The target was the molybdopterin synthase catalytic subunit from Sordariales, or possibly one domain of it: MATKQPTQNDECPQAPAQAEVQAQQQPQPQSSSSSSSSSSSSDPTEISEPNIYVALTHDHLNYQTTIDRVRSPEAGAIVVFAGTTRNNFNSLPVKHLSYTSYAPLALGTMLTICRSILVKHGLKGIAMVHRLGVVPIGEESILIAVSSPHRQAAWRAGEEALEECKAKVEVWKREEFAGEGGGVWRANRDGAVGVRVDEPKIGDGEGDKKEESNK

The starting design was a 63-residue minibinder: SRLERLRAFIIFMLNGEELSIEELRAVFPDFSQEEIARVLRELREEGERLEWRPNGKIRIVRR

Predicted structure:
Amino acid sequence: MATKQPTQNDECPQAPAQAEVQAQQQPQPQSSSSSSSSSSSSDPTEISEPNIYVALTHDHLNYQTTIDRVRSPEAGAIVVFAGTTRNNFNSLPVKHLSYTSYAPLALGTMLTICRSILVKHGLKGIAMVHRLGVVPIGEESILIAVSSPHRQAAWRAGEEALEECKAKVEVWKREEFAGEGGGVWRANRDGAVGVRVDEPKIGDGEGDKKEESNK
Amino acid sequence: SRLERLRAFIIFMLNGEELSIEELRAVFPDFSQEEIARVLRELREEGERLEWRPNGKIRIVRR
């Protein structure tokens, strides 16, 4: 198929499609991220070490700054994963996700993960930033960026970093379903171990009780 | 220690919230039901006011 549809991004790898994106009237929604509300200023909310950046924030996540933290003259590849809120869970319409974190440990856990992965895959940089609080549909809850001399290590490391984050970092999520009521808090990993509380079956019930399991 | 972390996590998650045992297991899948039950019993023995609500959920009641 030799068509040049505007939808050629069906599988646009990291090709320099940026030039095309640059031609766009970049809607600057990213510039609004500049409102940069401070996470609580007295709490440590980020840790930066050589080639490693980890952060927790209630603010919007910024792709460009996250990418720039891992940019290196020695890296020929940067891989970025963005976790975004979908509009459904188990076929139930979702209003948004909420994330909470046990802050005394979470940054340290993120740092330990990034240190291990940086060495294991020979990365030039790794950044892991998780948003807390309400994350609306389509917005990012997590960004992970990794850079390496060549692409294979970057892909593998990015995937491993996400899996380790979901398994180990002290962050919990809750789906809030459209309609009435809310969901329940649960671990951030796919498929809870042991008892998996299948989540709410229908939207927000009326429920003062943010009932369980209703969308 | 492992149980001290679970204790801190349970206190954190119950701050202003109420959760059933089943929900606590979903929140903490790396901990067994026995570990969760032990921490809850220890919290009660140490003077935390735990309340089992009629809907089956647990909360910490502060004075």

The site combined exposed aromatic side chains with a few charged ones. In binder helix 1, Arg5, Ala8, Phe9, Phe12 and Met13 covered a target patch including Tyr102, Leu105, Glu170, Trp172 and Trp185. Helix 2 and the following loop lay along a target loop running from Val184 to Arg189. Throughout, residues numbered 100 or higher belong to the target.

All structures, and all gains, losses and ties in binding, were computed rather than measured.

## Round 1: Ala26→Ser

Ala26→Ser loosened the binder's predicted hold on the target. Ala26, in helix 2, had made a backbone-to-backbone hydrogen bond with target Ala187. Serine retains those backbone atoms, so its hydroxyl may have fitted poorly at this close approach, but the variant could not be placed reliably.

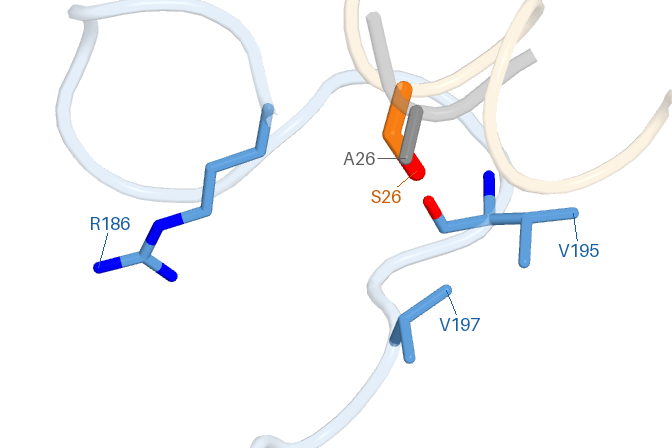
Ala26→Ser is overlaid on the earlier pose, with the old side chain gray, the new one orange, and target Arg186, Val195 and Val197 blue. Dashes in these pictures mark polar contacts in a single prediction; the description keeps to bonds found in a majority of the models.

## Round 2: Glu23→Arg

In the Glu23→Arg variant, predicted recognition was far poorer than in the current lead, still the starting design. Glu23 of helix 2 had rested against target Val184. No dependable pose emerged, but a positive charge plausibly suited this arginine-bearing target loop badly.

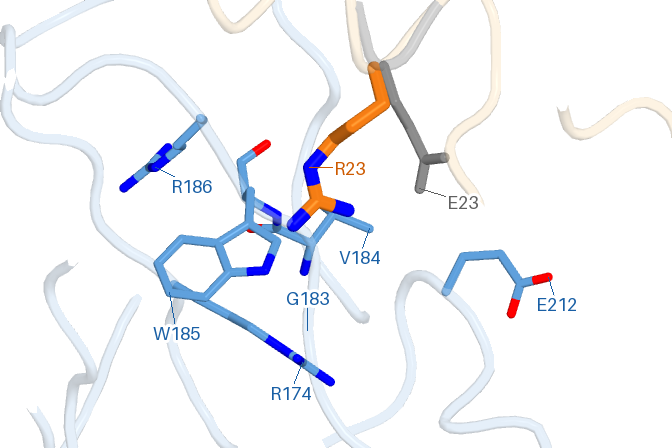
Glu23→Arg is overlaid on the earlier pose near target Arg174, Val184 and Arg186.

## Round 3: Ala8→Trp

Under Ala8→Trp, computed affinity moved downward. The small helix 1 alanine had touched target Tyr102. An indole ring may have been too bulky there, although its placement was uncertain.

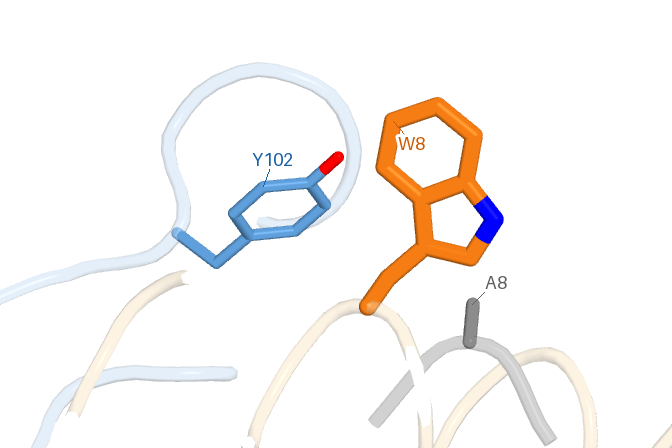
Ala8→Trp is shown beside target Tyr102.

## Round 4: Glu23→Tyr + Lys57→Asn

In this model, Glu23→Tyr + Lys57→Asn appeared to leave the binder much worse at binding. Glu23 had contacted target Val184, whereas Lys57, in strand 2, had no lasting partner. Position 23 was the likelier cause, but a double change with no trustworthy pose could not establish that.

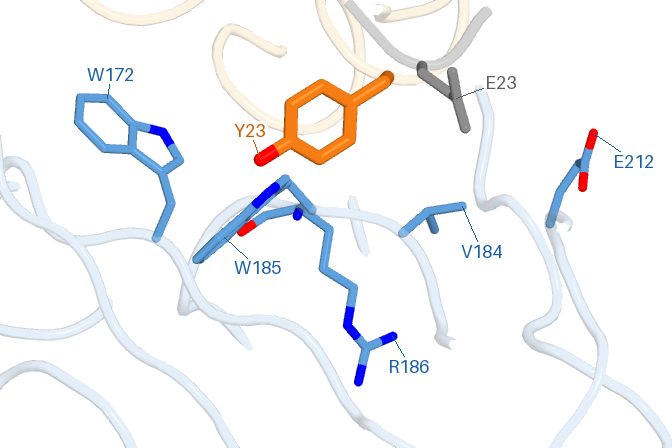
Glu23→Tyr is overlaid on the earlier pose near target Val184, Trp185 and Arg186.

## Round 5: Asp30→Glu

Predicted binding strength for Asp30→Glu seemed lower than for the current lead. The loop aspartate had formed a salt bridge with target Arg189. The new geometry was unresolved, but since the charge was preserved, side-chain length probably mattered.

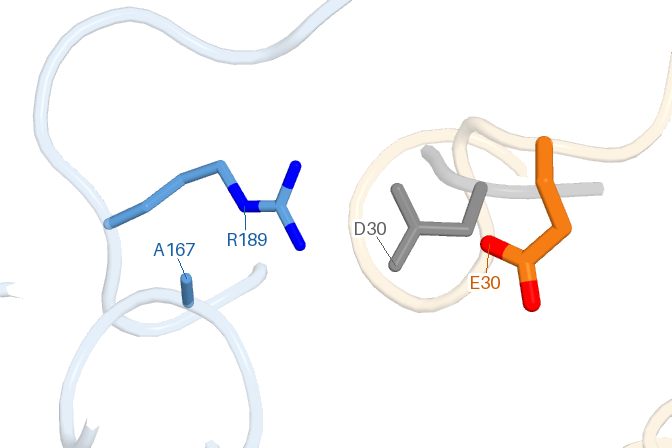
Asp30→Glu is overlaid on the earlier pose near target Ala167 and Arg189.

## Round 6: Val27→Met

Val27→Met tightened the predicted hold, and the variant became the current lead. This helix 2 position kept its backbone hydrogen bond to target Trp172 and its packing against Trp172 and Trp185, while also reaching Arg186. The longer, flexible side chain may have filled the space beside the rings better.

The binder also shifted. Its Met13, Glu17 and Ala26 gained contacts with target Thr100, Trp185 and Arg186, respectively, while Arg5 left Leu105, Ala8 left Tyr102 and Met13 left Trp172.

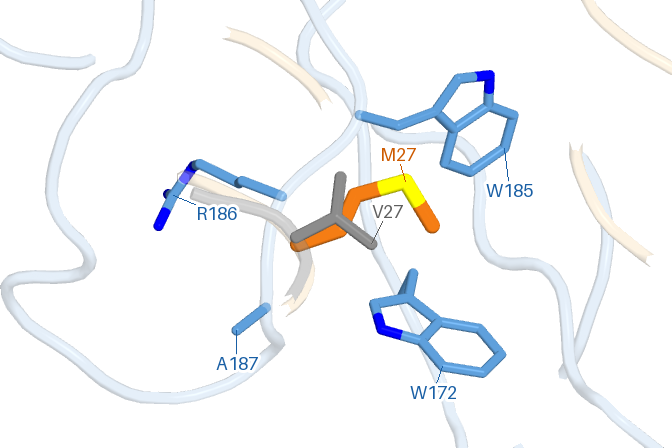
Val27→Met is shown with target Trp172, Trp185, Arg186 and Ala187.

## Round 7: Leu19→Lys

With Leu19→Lys, modelled recognition was far poorer than in the current lead. The loop leucine had only grazed target Trp185, and the variant had no reliable pose. So faint a contact did not explain so large a loss.

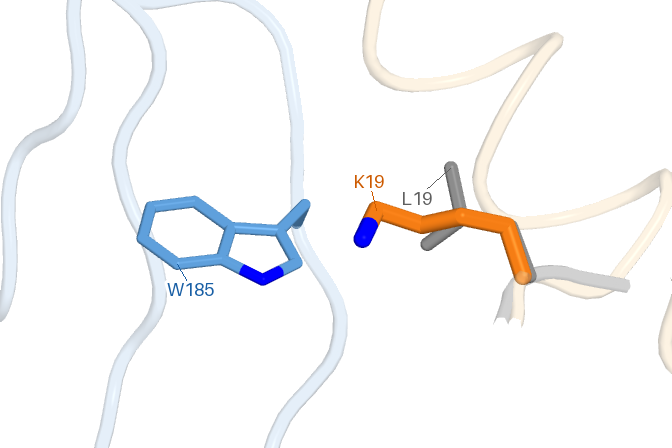
Leu19→Lys is overlaid on the earlier pose beside target Trp185.

## Round 8: Met13→Tyr

Under Met13→Tyr, expected affinity fell sharply. Met13 had reached from helix 1 to target Thr100 and Trp185. A rigid ring perhaps could not fit where methionine could bend, though no convincing complex was obtained.

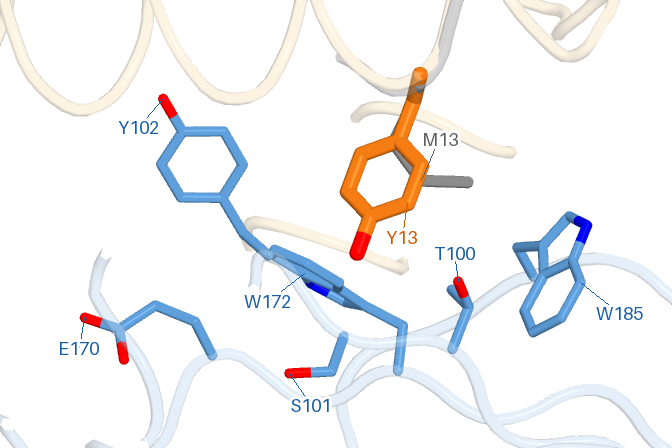
Met13→Tyr is overlaid on the earlier pose near target Thr100, Trp172 and Trp185.

## Round 9: Phe9→Asn + Glu17→Leu

In the model, Phe9→Asn + Glu17→Leu left the binder better at binding, and both changes were carried forward. In helix 1, Asn9 retained contact with target Glu170 and Trp172 but gave up Tyr102 and Leu105. Binder Arg5 now lay against Leu105 and hydrogen-bonded to its backbone and to Thr109.

In the loop, Leu17 offered target Trp185 a nonpolar partner in place of a charged one, while binder Met13 lost touch with that ring. Room for Arg5 and a better match to Trp185 could each have helped, but their effects were not separated.

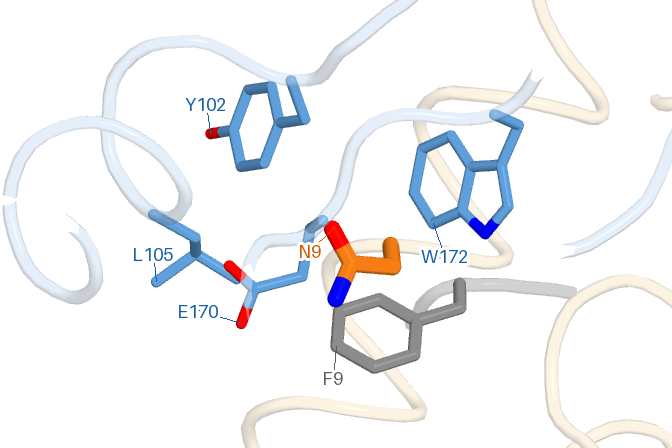
Phe9→Asn is shown with target Tyr102, Leu105, Glu170 and Trp172.

## Round 10: Arg5→Gln

Computed binding strength for Arg5→Gln was far below that of the current lead. Besides engaging target Leu105 and Thr109, Arg5 had formed a salt bridge with Glu170. Shorter, uncharged glutamine presumably could not sustain this network, and the variant found no clear binding position.

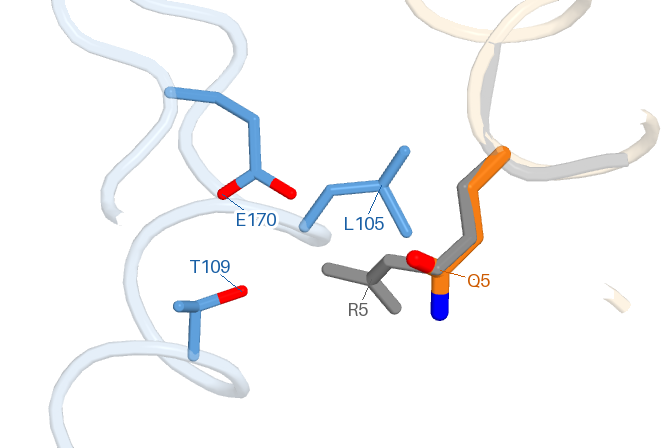
Arg5→Gln is overlaid on the earlier pose near target Leu105, Thr109 and Glu170.

## Round 11: Asn9→Trp + Phe12→Leu

Asn9→Trp + Phe12→Leu made the predicted hold much looser. Asn9 had touched target Glu170 and Trp172, and its helix 1 neighbor Phe12 had covered Ser101 and Tyr102. Crowding at position 9, loss of the ring at 12, or both could have been responsible; the pose was too uncertain to tell.

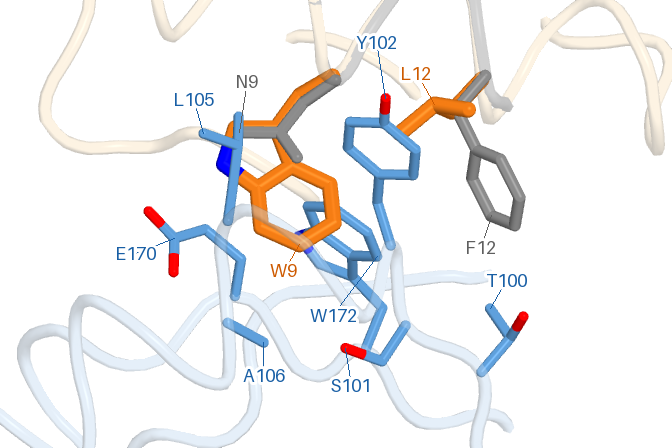
Asn9→Trp + Phe12→Leu is overlaid on the earlier pose near target Ser101, Tyr102, Glu170 and Trp172.

## Round 12: Leu17→Tyr

In the Leu17→Tyr variant, predicted recognition improved, making it the current lead. Tyrosine kept the contact with target Trp185 and extended to Thr100. Its broad ring apparently added enough packing to outweigh the loss of the hydrogen bond from binder Arg5 to the Leu105 backbone.

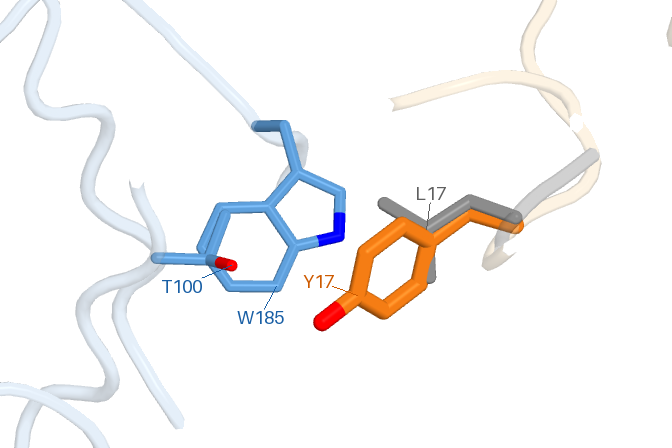
Leu17→Tyr is shown with target Thr100 and Trp185.

## Round 13: Phe12→His + Tyr17→His

Under Phe12→His + Tyr17→His, computed affinity dropped steeply. In a shifted pose, His12 stayed against target Ser101 and Tyr102 and hydrogen-bonded to Thr100 and the Ser101 backbone, but lacked phenylalanine's contact with Trp172. His17 kept Trp185 and lost Thr100, while binder Ala8 regained Tyr102. The new polar bonds seemingly could not replace the packing of larger, more hydrophobic rings.

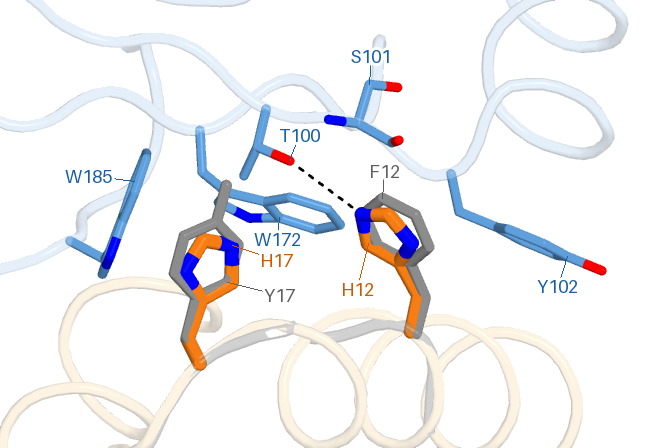
Phe12→His + Tyr17→His is shown near target Thr100, Ser101, Tyr102, Trp172 and Trp185, with the old binder overlaid on the new pose.

## Round 14: Phe31→Tyr

As modelled, Phe31→Tyr left the binder about as good at binding as before, and the change was not kept. Neither ring made steady contact with the target from this loop, which probably explained the tolerance. The pose shifted, bringing binder Ala8 against target Tyr102 without evident benefit.

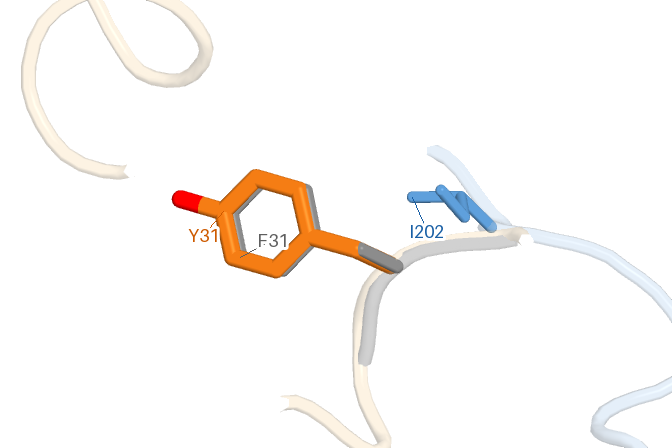
Phe31→Tyr is shown with target Ile202, the old binder overlaid on the new pose.

## Round 15: Asn9→Tyr

Predicted binding strength for Asn9→Tyr seemed lower than for the current lead, in which Asn9 touched only target Trp172. Tyrosine added packing against Tyr102, Leu105 and Glu170, plus a hydrogen bond to Glu170. However, the binder moved, and its Arg5 lost Leu105, Thr109 and the Glu170 salt bridge. Together with rounds 9 and 11, this suggested that a ring at position 9 competed with a more valuable arginine.

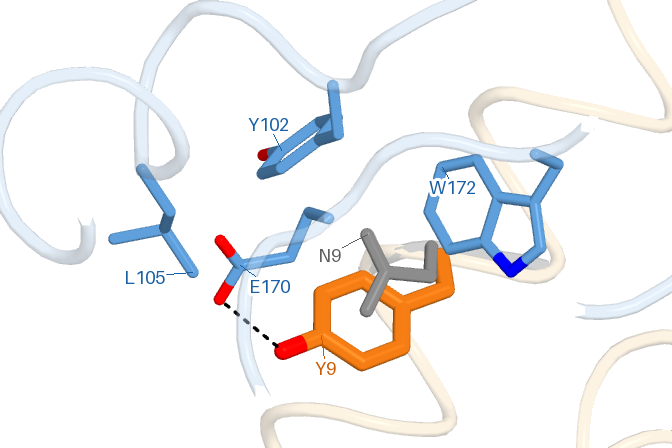
Asn9→Tyr is shown near target Tyr102, Leu105, Glu170 and Trp172, with the old binder overlaid on the new pose.

## Round 16: Arg5→Ser + Phe12→Ser

Arg5→Ser + Phe12→Ser greatly loosened the computed hold. Ser5 preserved none of arginine's contacts, and Ser12 exchanged packing on target Ser101, Tyr102 and Trp172 for a hydrogen bond to the Trp185 backbone. The binder adopted a different pose, presumably because helix 1 had lost two anchors together.

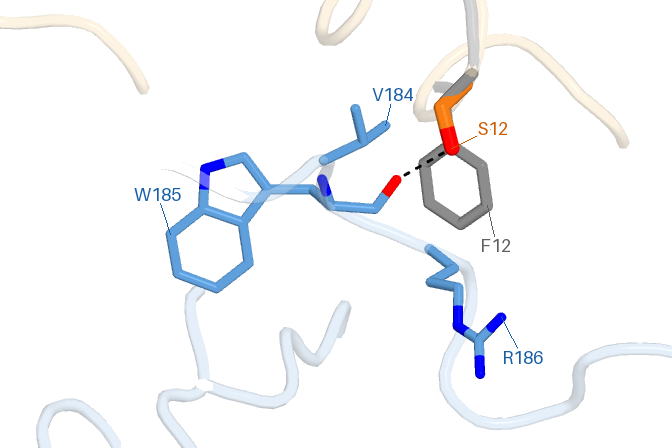
Phe12→Ser is shown near target Val184, Trp185 and Arg186, with the old binder overlaid on the new pose.

## Round 17: Tyr17→Val + Glu23→Lys

With Tyr17→Val + Glu23→Lys, predicted recognition was far poorer than in the current lead. Valine was probably too short to span target Thr100 and Trp185, and lysine repeated the charge reversal beside Val184 from round 2. The variant could not be positioned with confidence, and neither change could be blamed alone.

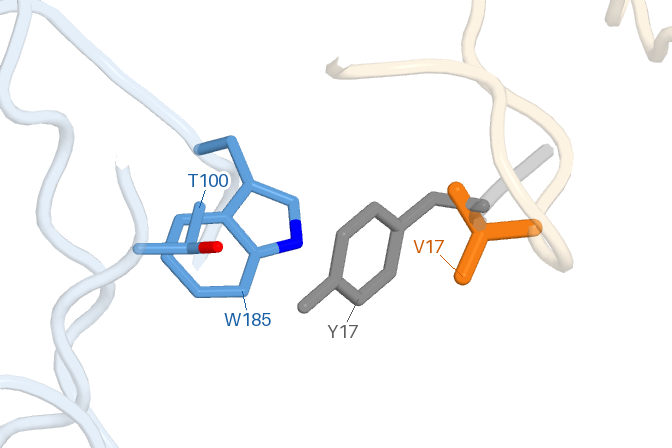
Tyr17→Val is overlaid on the earlier pose near target Thr100 and Trp185.

## What the predictions favored

The best design came from round 12. It carried Phe9→Asn + Glu17→Tyr + Val27→Met and was predicted to bind far better than the start, with a confidently modelled interface.

Its sequence was: SRLERLRANIIFMLNGYELSIEELRAMFPDFSQEEIARVLRELREEGERLEWRPNGKIRIVRR

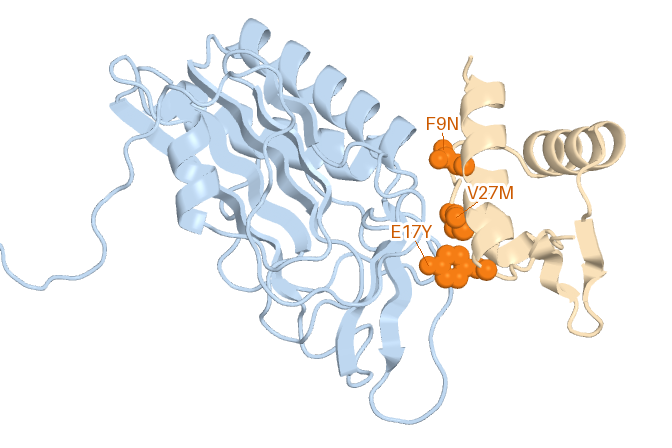
The final complex shows the target in pale blue and the binder in pale orange, with side chains that differ from the start as orange spheres.

On binder helix 1, the predictions favored arginine at position 5 to engage target Leu105, Thr109 and Glu170, with a compact asparagine at 9 that apparently left it room. They also favored phenylalanine at 12 against Tyr102 and Trp172, flexible methionines at 13 and 27 against Trp172 and Trp185, and tyrosine at 17 and leucine at 19 beside Trp185. Along the target loop, they favored glutamate at 23 by Val184, alanine at 26 for the backbone bond to Ala187, and aspartate at 30 to pair with Arg189.

The predictions argued against large rings at binder positions 8, 9 and 13, positive charge at 19 or 23, and smaller replacements at 12 and 17, although those last losses came from paired changes. Even modest enlargement at 26 or 30 was disfavored, and extra hydrogen bonds did not pay when they came at the expense of aromatic packing or the Arg5 network.